Engineer: The target is a TNase-like domain-containing protein from Desulfobulbaceae.

Target sequence: MRVGAGGLVLLYLLAAPLSPALAWHAYVVKVLDGDSLRVKKGNRILEIRLYGIDAPEYGQSYGEQAKRFTRRLTYKKTVSLTSKDMDRYGRIVALVKSDGRLVSRELVREGLAWVYPKYCLEQPLCSSLKRLEYKARRARRGLWKAKNPVSPWKWKQRERSRGQNGRR

Starting minibinder sequence: SELEDFLFSLGDLQVYVAQQRHFFSKRAAETGSPHAARIAELLSDLGDLIQEIIDETIELIKEERAAQ

The two are predicted to dock like this:
């Protein structure tokens, strides 16, 4: 029994995504860390969080390298942004393209960010990013040179535990 | 290899779990349901566990290649 044309149309309608987000453009005025930007659109200053990835935290190994890499790609450039969400701090979570390159992808490719497992939801992008992450790990790029690299979310847990034990 | 196939399947599973966590987080916010909130928490923990298995699987692949 073969699936007819009507069946395929019904499946597409039931699975139809929400309206696609339109790309918009803004000028990068500051890079705060590897996954955070400040942009200017008209007279507005907007805080941007890069979608799908988690770069090393302030004070964590490779944090400055990730920041410099993102700065090299984006600082004082007009970038293309596709908004995906807004976090509780008012940051726009977005896909950011600079000179035709997806910044999240380039950070992962170079071993300067993890795929953010709790918040990378978009397919096929997130699976492709995880494959790039594996390739970067295998090639020992960036943060993957460390024998036991610590994810930013585990780093944050460890900092909280050290604060409890050593806070006075 | 079988381990690389497993690894990529884990990656796909982790994204699915993240999507479900997002769904139940939204449901909890919309309804106030403590059950939806608890399911989202459990899915977050499951995603973390999947990441640990991914990390170990990568180490296992490295071990087996070094033994060749």
């Amino acid at each position: 029994m073969r699936v007819g044309a009507g069946g395929l149309v019904l499946l597409y309608l039931l699975a139809a995504p929400l309206s696609p987000a339109l790309a918009w453009h803004a000028y990068v005025v500051k890079v705060l860390d590897g996954d955070s930007l400040r942009v200017k659109k008209g007279n507005r200053i907007l805080e941007i969080r890069l979608y799908g990835i988690d770069a090393p935290e302030y004070g964590q190994s490779y944090g400055e390298q990730a920041k410099r890499f993102t700065r090299r790609l984006t600082y004082k450039k007009t970038v293309s942004l596709t908004s995906k969400d807004m976090d509780r701090y008012g940051r726009i979570v977005a896909l950011v393209k600079s000179d035709g390159r997806l910044v999240s992808r380039e950070l992962v490719r170079e071993g300067l960010a993890w795929v953010y497992p709790k918040y990378c939801l978009e397919q096929p992008l997130c699976s492709s990013l995880k494959r790039l992450e594996y390739k970067a790990r295998r090639a020992r790029r960036g943060l993957w040179k460390a024998k036991n690299p610590v994810s930013p979310w585990k780093w944050k847990q460890r900092e909280r535990s050290r604060g409890q034990n050593g806070r006075r | 290899s079988e381990l690389e196939d497993f690894l990529f399947s884990l990656g796909d599973l982790q994204v699915y779990v993240a999507q479900q966590r997002h769904f139940f987080s939204k449901r909890a916010a919309e309804t106030g349901s403590p059950h939806a909130a608890r399911i989202a928490e459990l899915l977050s923990d499951l995603g973390d566990l999947i990441q640990e298995i991914i990390d170990e699987t990568i180490e296992l692949i490295k071990e087996e290649r070094a033994a060749q």

Analyst: The structures and binding effects here are all computed predictions, and experiments might show something different.

Engineer: The first candidate is Asp55→His, in the binder's second helix. The aspartate forms a salt bridge with the target's Arg137. What happens?

Analyst: Predicted affinity falls, so the starting design remains the current lead. The variant cannot be placed reliably on the target, which leaves the histidine's contacts unknown. A mostly neutral ring is probably a poor substitute for a negative charge beside arginine.

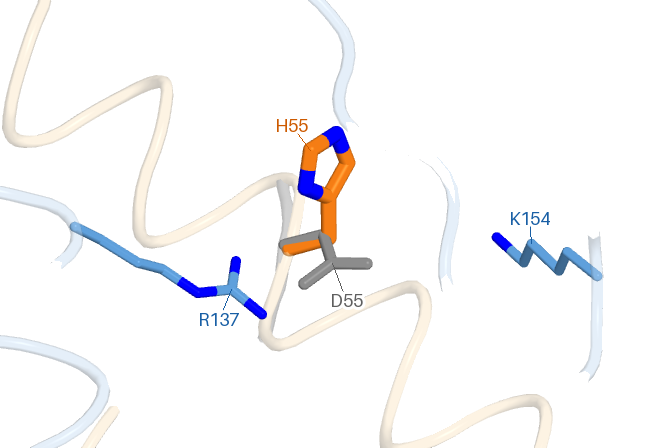
Asp55→His is overlaid on the earlier pose near Arg137 and Lys154, with the old side chain gray, the new one orange and target residues blue. Throughout, dashed lines are the polar contacts of just the one model drawn; the text counts only contacts that most of the models share.

Engineer: In the binder's first helix, Ala18 rests against the target's Lys118. What does Ala18→Asp do?

Analyst: This candidate is predicted to bind more weakly and is set aside. Its pose is too uncertain to read contacts from. An acid beside lysine might seem attractive, but the spot may be too confined for a larger, charged group that prefers to stay hydrated.

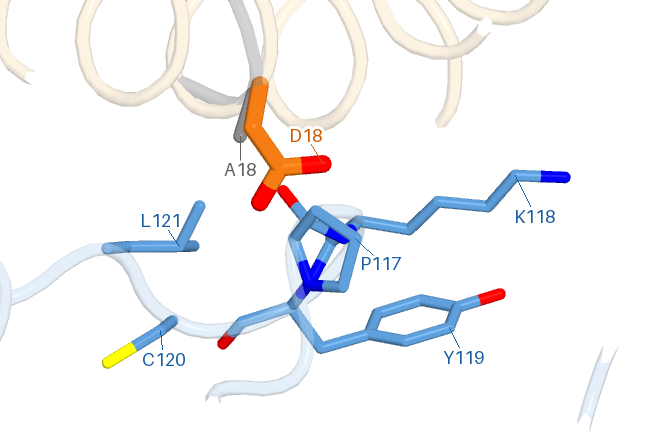
Ala18→Asp is laid onto the earlier pose beside target residues Pro117 through Leu121.

Engineer: How about Lys62→Glu, in the second helix? The lysine has no lasting contact with the target.

Analyst: Predicted affinity rises sharply, and this becomes the current lead. Glu62 only grazes the target's Arg138, while the binder's Glu4 gains packing against target Tyr134 and its Arg65 settles against Arg138. Such modest contacts hardly explain the size of the gain. The likely cause is electrostatic, since a positive charge turns negative near the target's Arg137 and Arg138, and charges interact without touching.

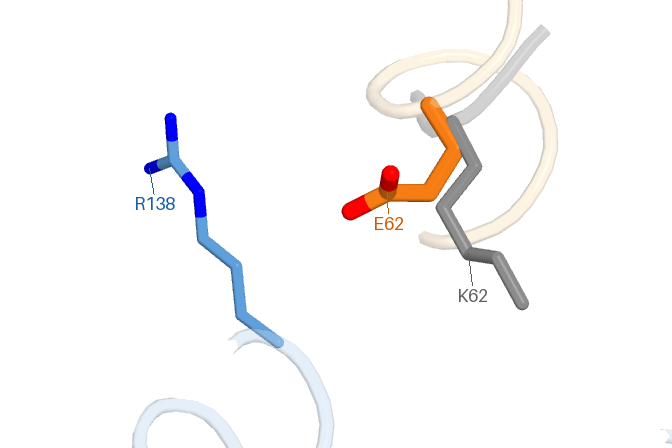
Lys62→Glu is shown with the target's Arg138.

Engineer: With Glu62 in place, what comes of Leu7→Ala? That first-helix leucine lies against the target's Tyr134.

Analyst: Predicted binding is essentially unchanged, and Leu7 stays. Alanine makes no persistent contact, and the binder's Arg65 loses its packing with target Arg138. Neither of the lost contacts seems to contribute much here.

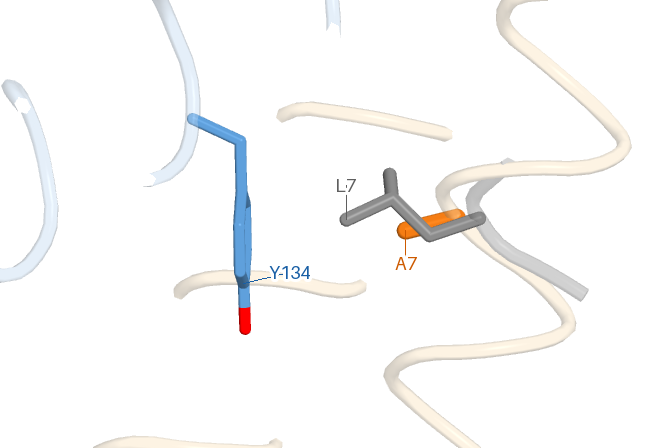
Leu7→Ala appears beside the target's Tyr134.

Engineer: Gly47, in the binder's second helix, has no regular partner on the target. How does Gly47→Val fare?

Analyst: It is predicted to bind more tightly, so Val47 joins Glu62 in the current lead. Valine nestles against the target's Pro117 and Lys118. Elsewhere, binder Val15 reaches target Lys130, while binder Gln14 loses its packing with Pro117 and binder Arg21 its hydrogen bond to the Lys118 backbone. Valine plausibly fills a gap against the proline ring and the lysine's hydrocarbon stem, and replacing a flexible glycine may also steady the helix.

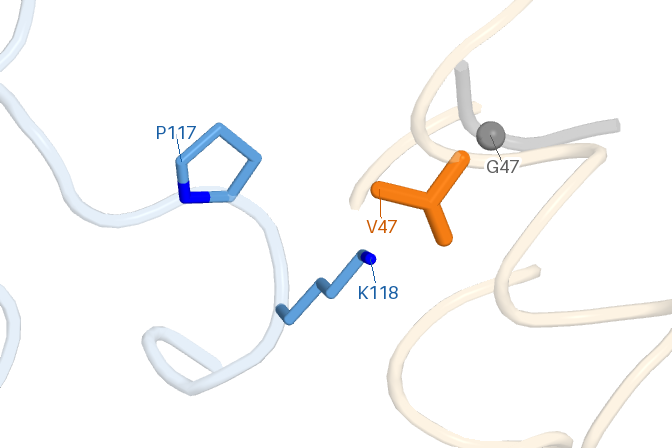
Gly47→Val is drawn with the target's Pro117 and Lys118.

Engineer: The binder's Gly11, in the first helix, just brushes target Lys130. What about Gly11→Phe?

Analyst: Predicted binding is improved, and the current lead takes on Phe11 too. The ring lies against Lys130, Arg131 and Tyr134 on the target's helix. Lysine and arginine have long nonpolar stems beneath their charged tips, and together with the tyrosine these probably make a good bed for an aromatic ring.

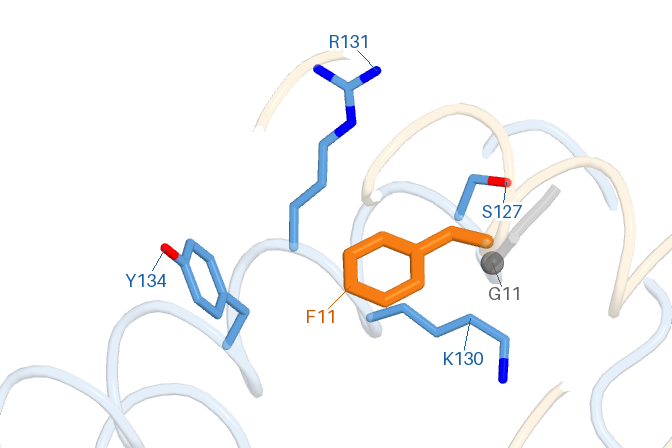
Gly11→Phe is shown among target residues Ser127, Lys130, Arg131 and Tyr134.

Engineer: One turn away, the binder's Phe8 leans on target Arg131 and Tyr134. What follows from Phe8→Ser?

Analyst: Predicted affinity holds about level, and the current lead keeps Phe8. Serine hydrogen-bonds to Arg131, and the binder's Asp12 gains a salt bridge with that same arginine. These polar contacts may make up for the missing ring.

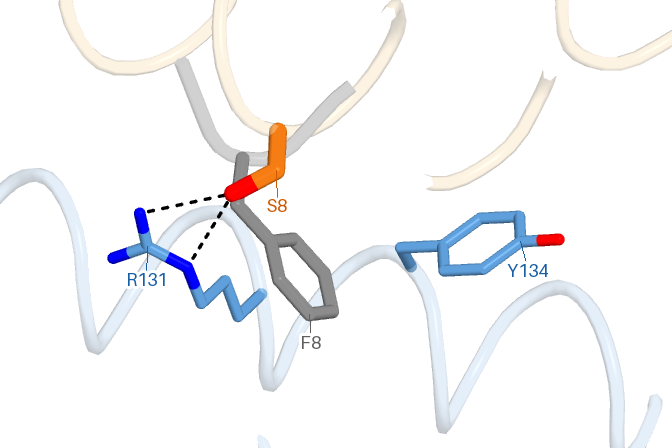
Phe8→Ser appears with the target's Arg131 and Tyr134.

Engineer: Early in the binder's first helix, Glu4 touches and hydrogen-bonds to target Tyr134, and forms a salt bridge with target Arg138. What does Glu4→Leu give?

Analyst: There is little change in predicted binding, so Glu4 remains. Leucine still meets Tyr134, but both polar links go, as does the contact between binder Phe8 and that tyrosine. Polar links near a helix end are often exposed to competing water, which may explain why these are dispensable.

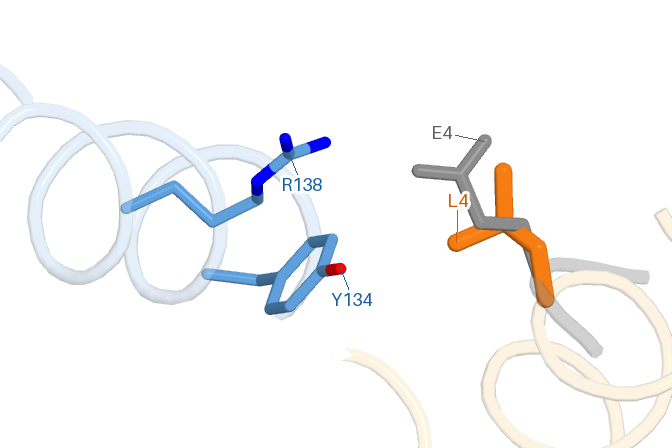
Glu4→Leu is drawn beside the target's Tyr134 and Arg138.

Engineer: And Thr57→Phe? This second-helix threonine makes no consistent contact with the target.

Analyst: Predicted binding is about the same, and the mutation is not kept. Phenylalanine finds no steady partner either, so its extra nonpolar surface apparently adds nothing to the interface.

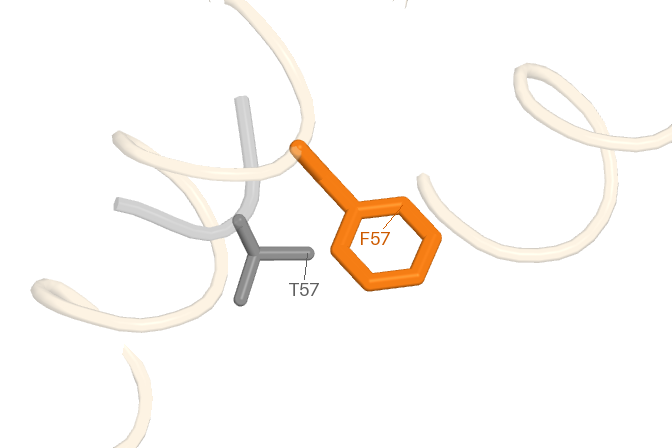
Thr57→Phe is shown with no target residue near enough to draw.

Engineer: Back at the binder's Ala18, which sits against target Lys118, what is the result of Ala18→Leu?

Analyst: Predicted affinity falls steeply, and alanine stays. Leucine touches the target's Lys118 and Leu121, but binder Gln19 loses its packing with Leu121, and binder Val47 comes away from both Pro117 and Lys118 of the target. The bulkier side chain seems to wedge the binder off this loop. Together with the aspartate result, that suggests position 18 has room only for something small.

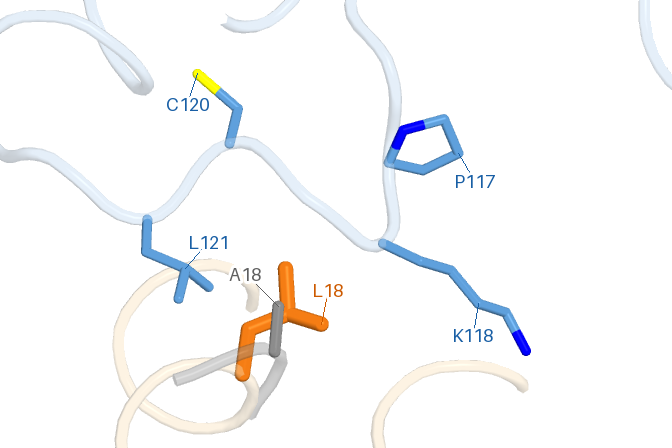
Ala18→Leu appears with target residues Pro117, Lys118, Cys120 and Leu121.

Engineer: Ile61, in the binder's second helix, makes glancing contact with target Tyr134. How does Ile61→Ala compare?

Analyst: It leaves predicted affinity roughly where it is, so the current lead stands. Alanine also just skims Tyr134, suggesting that the isoleucine's bulk does little at this edge of the interface.

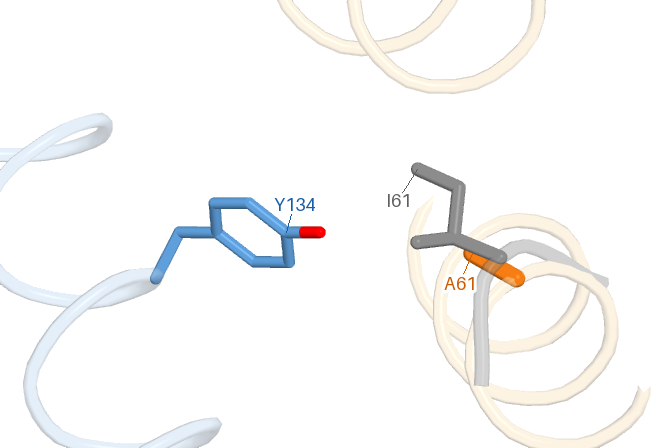
Ile61→Ala is shown near the target's Tyr134.

Engineer: The binder's Asp48, also in the second helix, has a salt bridge to target Lys118. What happens with Asp48→Glu?

Analyst: Predicted binding is effectively unchanged, and Asp48 is retained. The longer acid makes no stable contact with the target. Binder Val47 loses touch with Lys118, while binder Arg21 comes to rest against it. Either the salt bridge is worth little or this rearrangement offsets its loss.

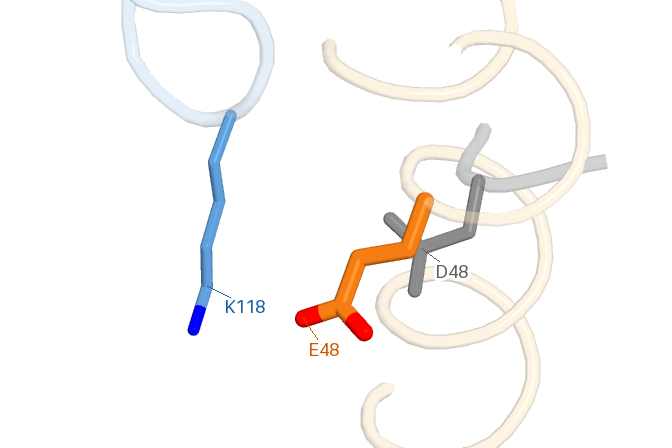
Asp48→Glu is drawn with the target's Lys118.

Engineer: What about Val47→Ile, where the binder's valine fits against target Pro117 and Lys118?

Analyst: The candidate is predicted to bind about as tightly as the current lead, which keeps valine. Isoleucine meets the same two residues. Valine probably covers the useful surface already, leaving the extra carbon little to do.

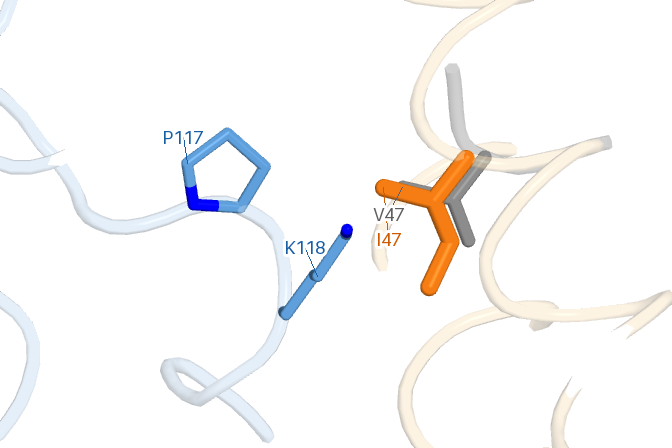
Val47→Ile appears beside the target's Pro117 and Lys118.

Engineer: Farther along that helix, the binder's Ile58 contacts target Tyr134 and Arg137. What does Ile58→Val do?

Analyst: Predicted affinity hardly moves, and Ile58 stays. Valine preserves both contacts, so either branched, nonpolar side chain appears to serve here.

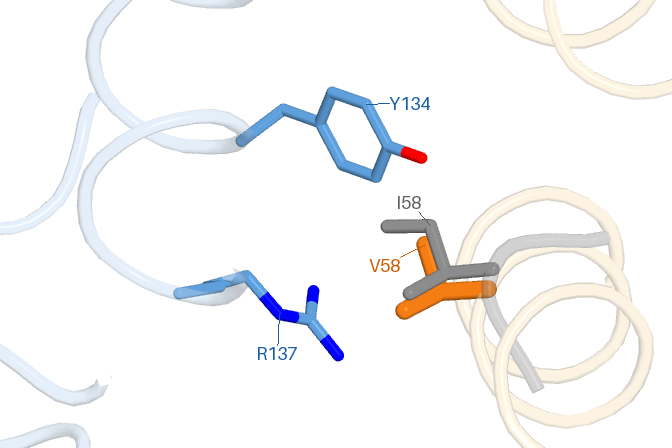
Ile58→Val is shown with the target's Tyr134 and Arg137.

Engineer: Glu30→Lys reverses a charge late in the binder's first helix, where the glutamate has no sustained target contact. How does it come out?

Analyst: Predicted binding is much the same, and the mutation is left behind. Lysine makes no lasting contact either. The contrast with position 62 suggests that the binder's charge matters mainly where it lies near the target's charged groups.

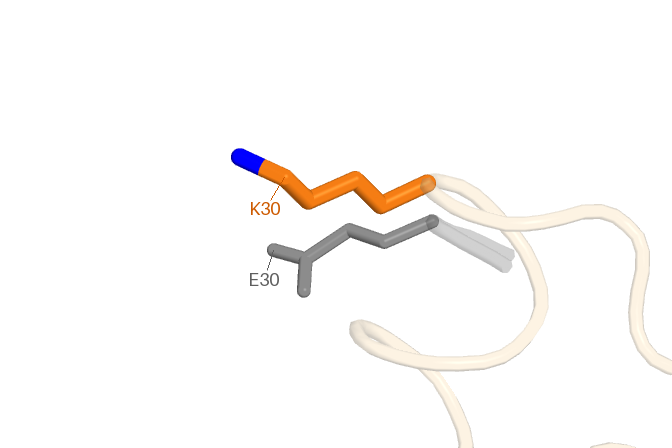
Glu30→Lys is drawn without target residues, as none lies close enough.

Engineer: His22, in the binder's first helix, lies against target Leu121. What is the effect of His22→Thr?

Analyst: Predicted affinity stays about even, so histidine remains. The smaller threonine still reaches Leu121, which implies that this contact does not need a ring.

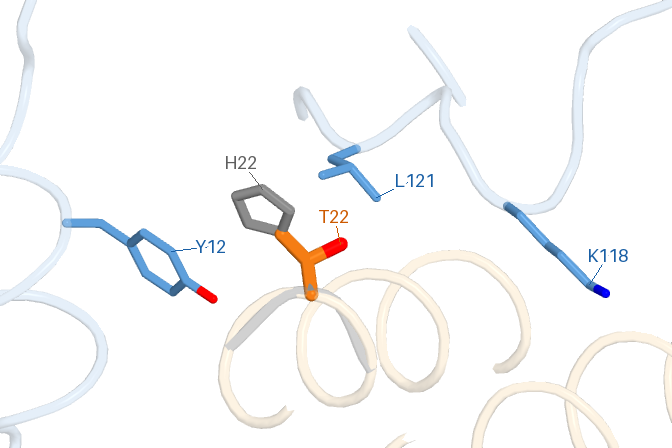
His22→Thr is shown with target Tyr12, Lys118 and Leu121, the old binder laid onto the new pose.

Engineer: And His22→Phe, at that same contact with target Leu121?

Analyst: Predicted binding is again practically unchanged, and the current lead stands. Phenylalanine also rests on Leu121. With three such different side chains performing alike, the position is probably partly exposed and undemanding.

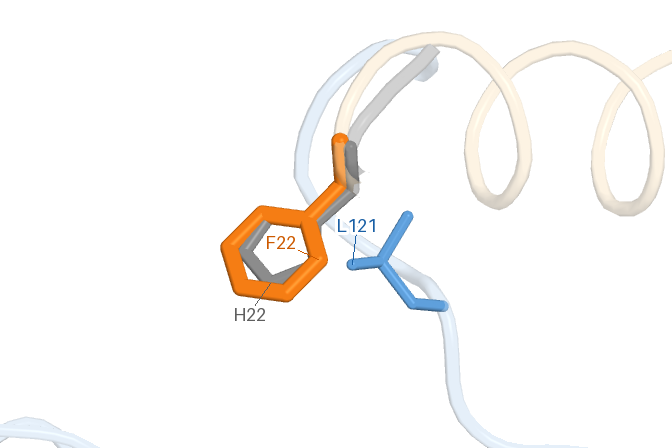
His22→Phe appears next to the target's Leu121.

Engineer: Returning to the binder's Ile61 and its faint contact with target Tyr134, how does Ile61→Tyr do?

Analyst: No real shift appears in predicted affinity, and Ile61 is kept. Tyrosine lies against the target's Arg138, but that new contact brings no evident benefit. As with alanine, the result fits a peripheral position that accepts a range of sizes.

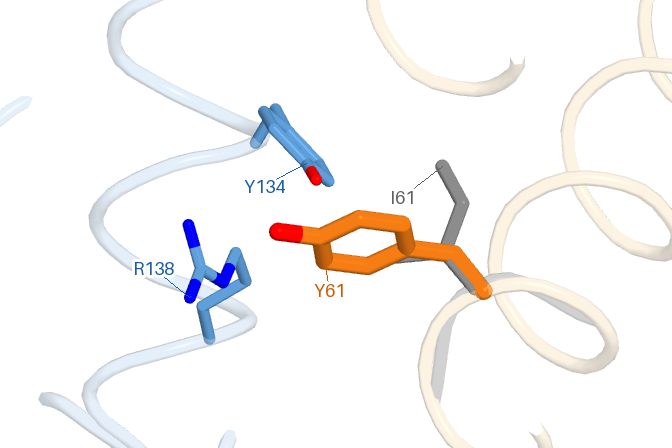
Ile61→Tyr is drawn with target Tyr134 and Arg138, the old binder overlaid on the new pose.

Engineer: The binder's Phe11 covers target Lys130, Arg131 and Tyr134. What does Phe11→Asp bring?

Analyst: Predicted binding is reduced, so phenylalanine stays. Aspartate touches Lys130 and forms a salt bridge with it, but gives up Arg131 and Tyr134, and binder Val15 loses its contact with Lys130. Since both glycine and aspartate trail phenylalanine, broad nonpolar coverage seems worth more here than a charge pair.

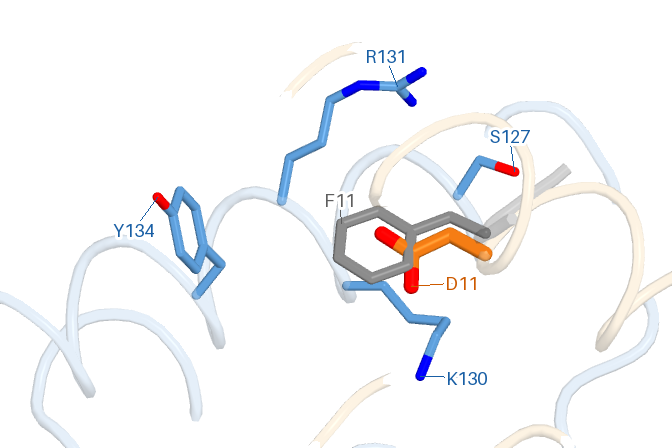
Phe11→Asp is shown among target residues Ser127, Lys130, Arg131 and Tyr134.

Engineer: Which candidate ranks best overall?

Analyst: The one carrying Gly11→Phe/Gly47→Val/Lys62→Glu. It is predicted to bind far more tightly than the starting design, and its interface is modelled with confidence.

Its sequence: SELEDFLFSLFDLQVYVAQQRHFFSKRAAETGSPHAARIAELLSDLVDLIQEIIDETIELIEEERAAQ

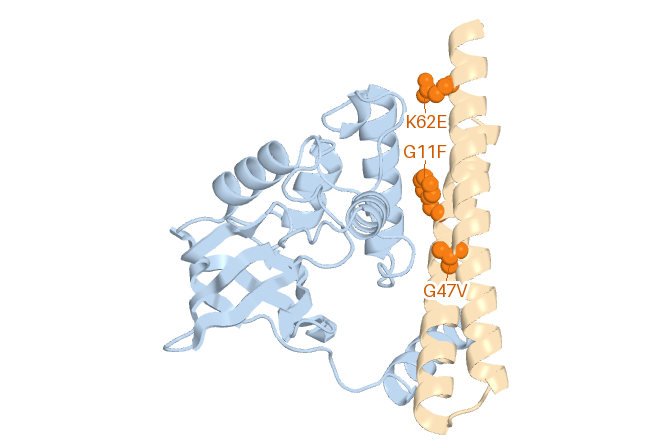
The whole final complex shows the target in pale blue and the binder in pale orange, with side chains that differ from the start as orange spheres.

Engineer: So what does this target want from a binder?

Analyst: The predictions favor nonpolar coverage of two patches. On the target's helix, Lys130, Arg131 and Tyr134 suit an aromatic ring at binder position 11, with isoleucine or valine at 58 beside Tyr134. On the target's loop, Pro117 and Lys118 suit valine or isoleucine at binder position 47 and a small alanine at 18. The binder's Asp12, Gln14, Val15, Gln19 and Ser44 add packing and hydrogen bonds, though no mutation tests their worth.

The predictions also favor acidic side chains at binder positions 55 and 62, near the target's Arg137 and Arg138. Binder positions 4, 7, 8, 22, 48 and 61 tolerate the replacements tried singly, as do 30 and 57 away from the interface. For predicted affinity, the things to avoid are bulk or an acid at 18, glycine at 11 or 47, trading the ring at 11 for a salt bridge, losing the acid at 55, and a positive charge at 62.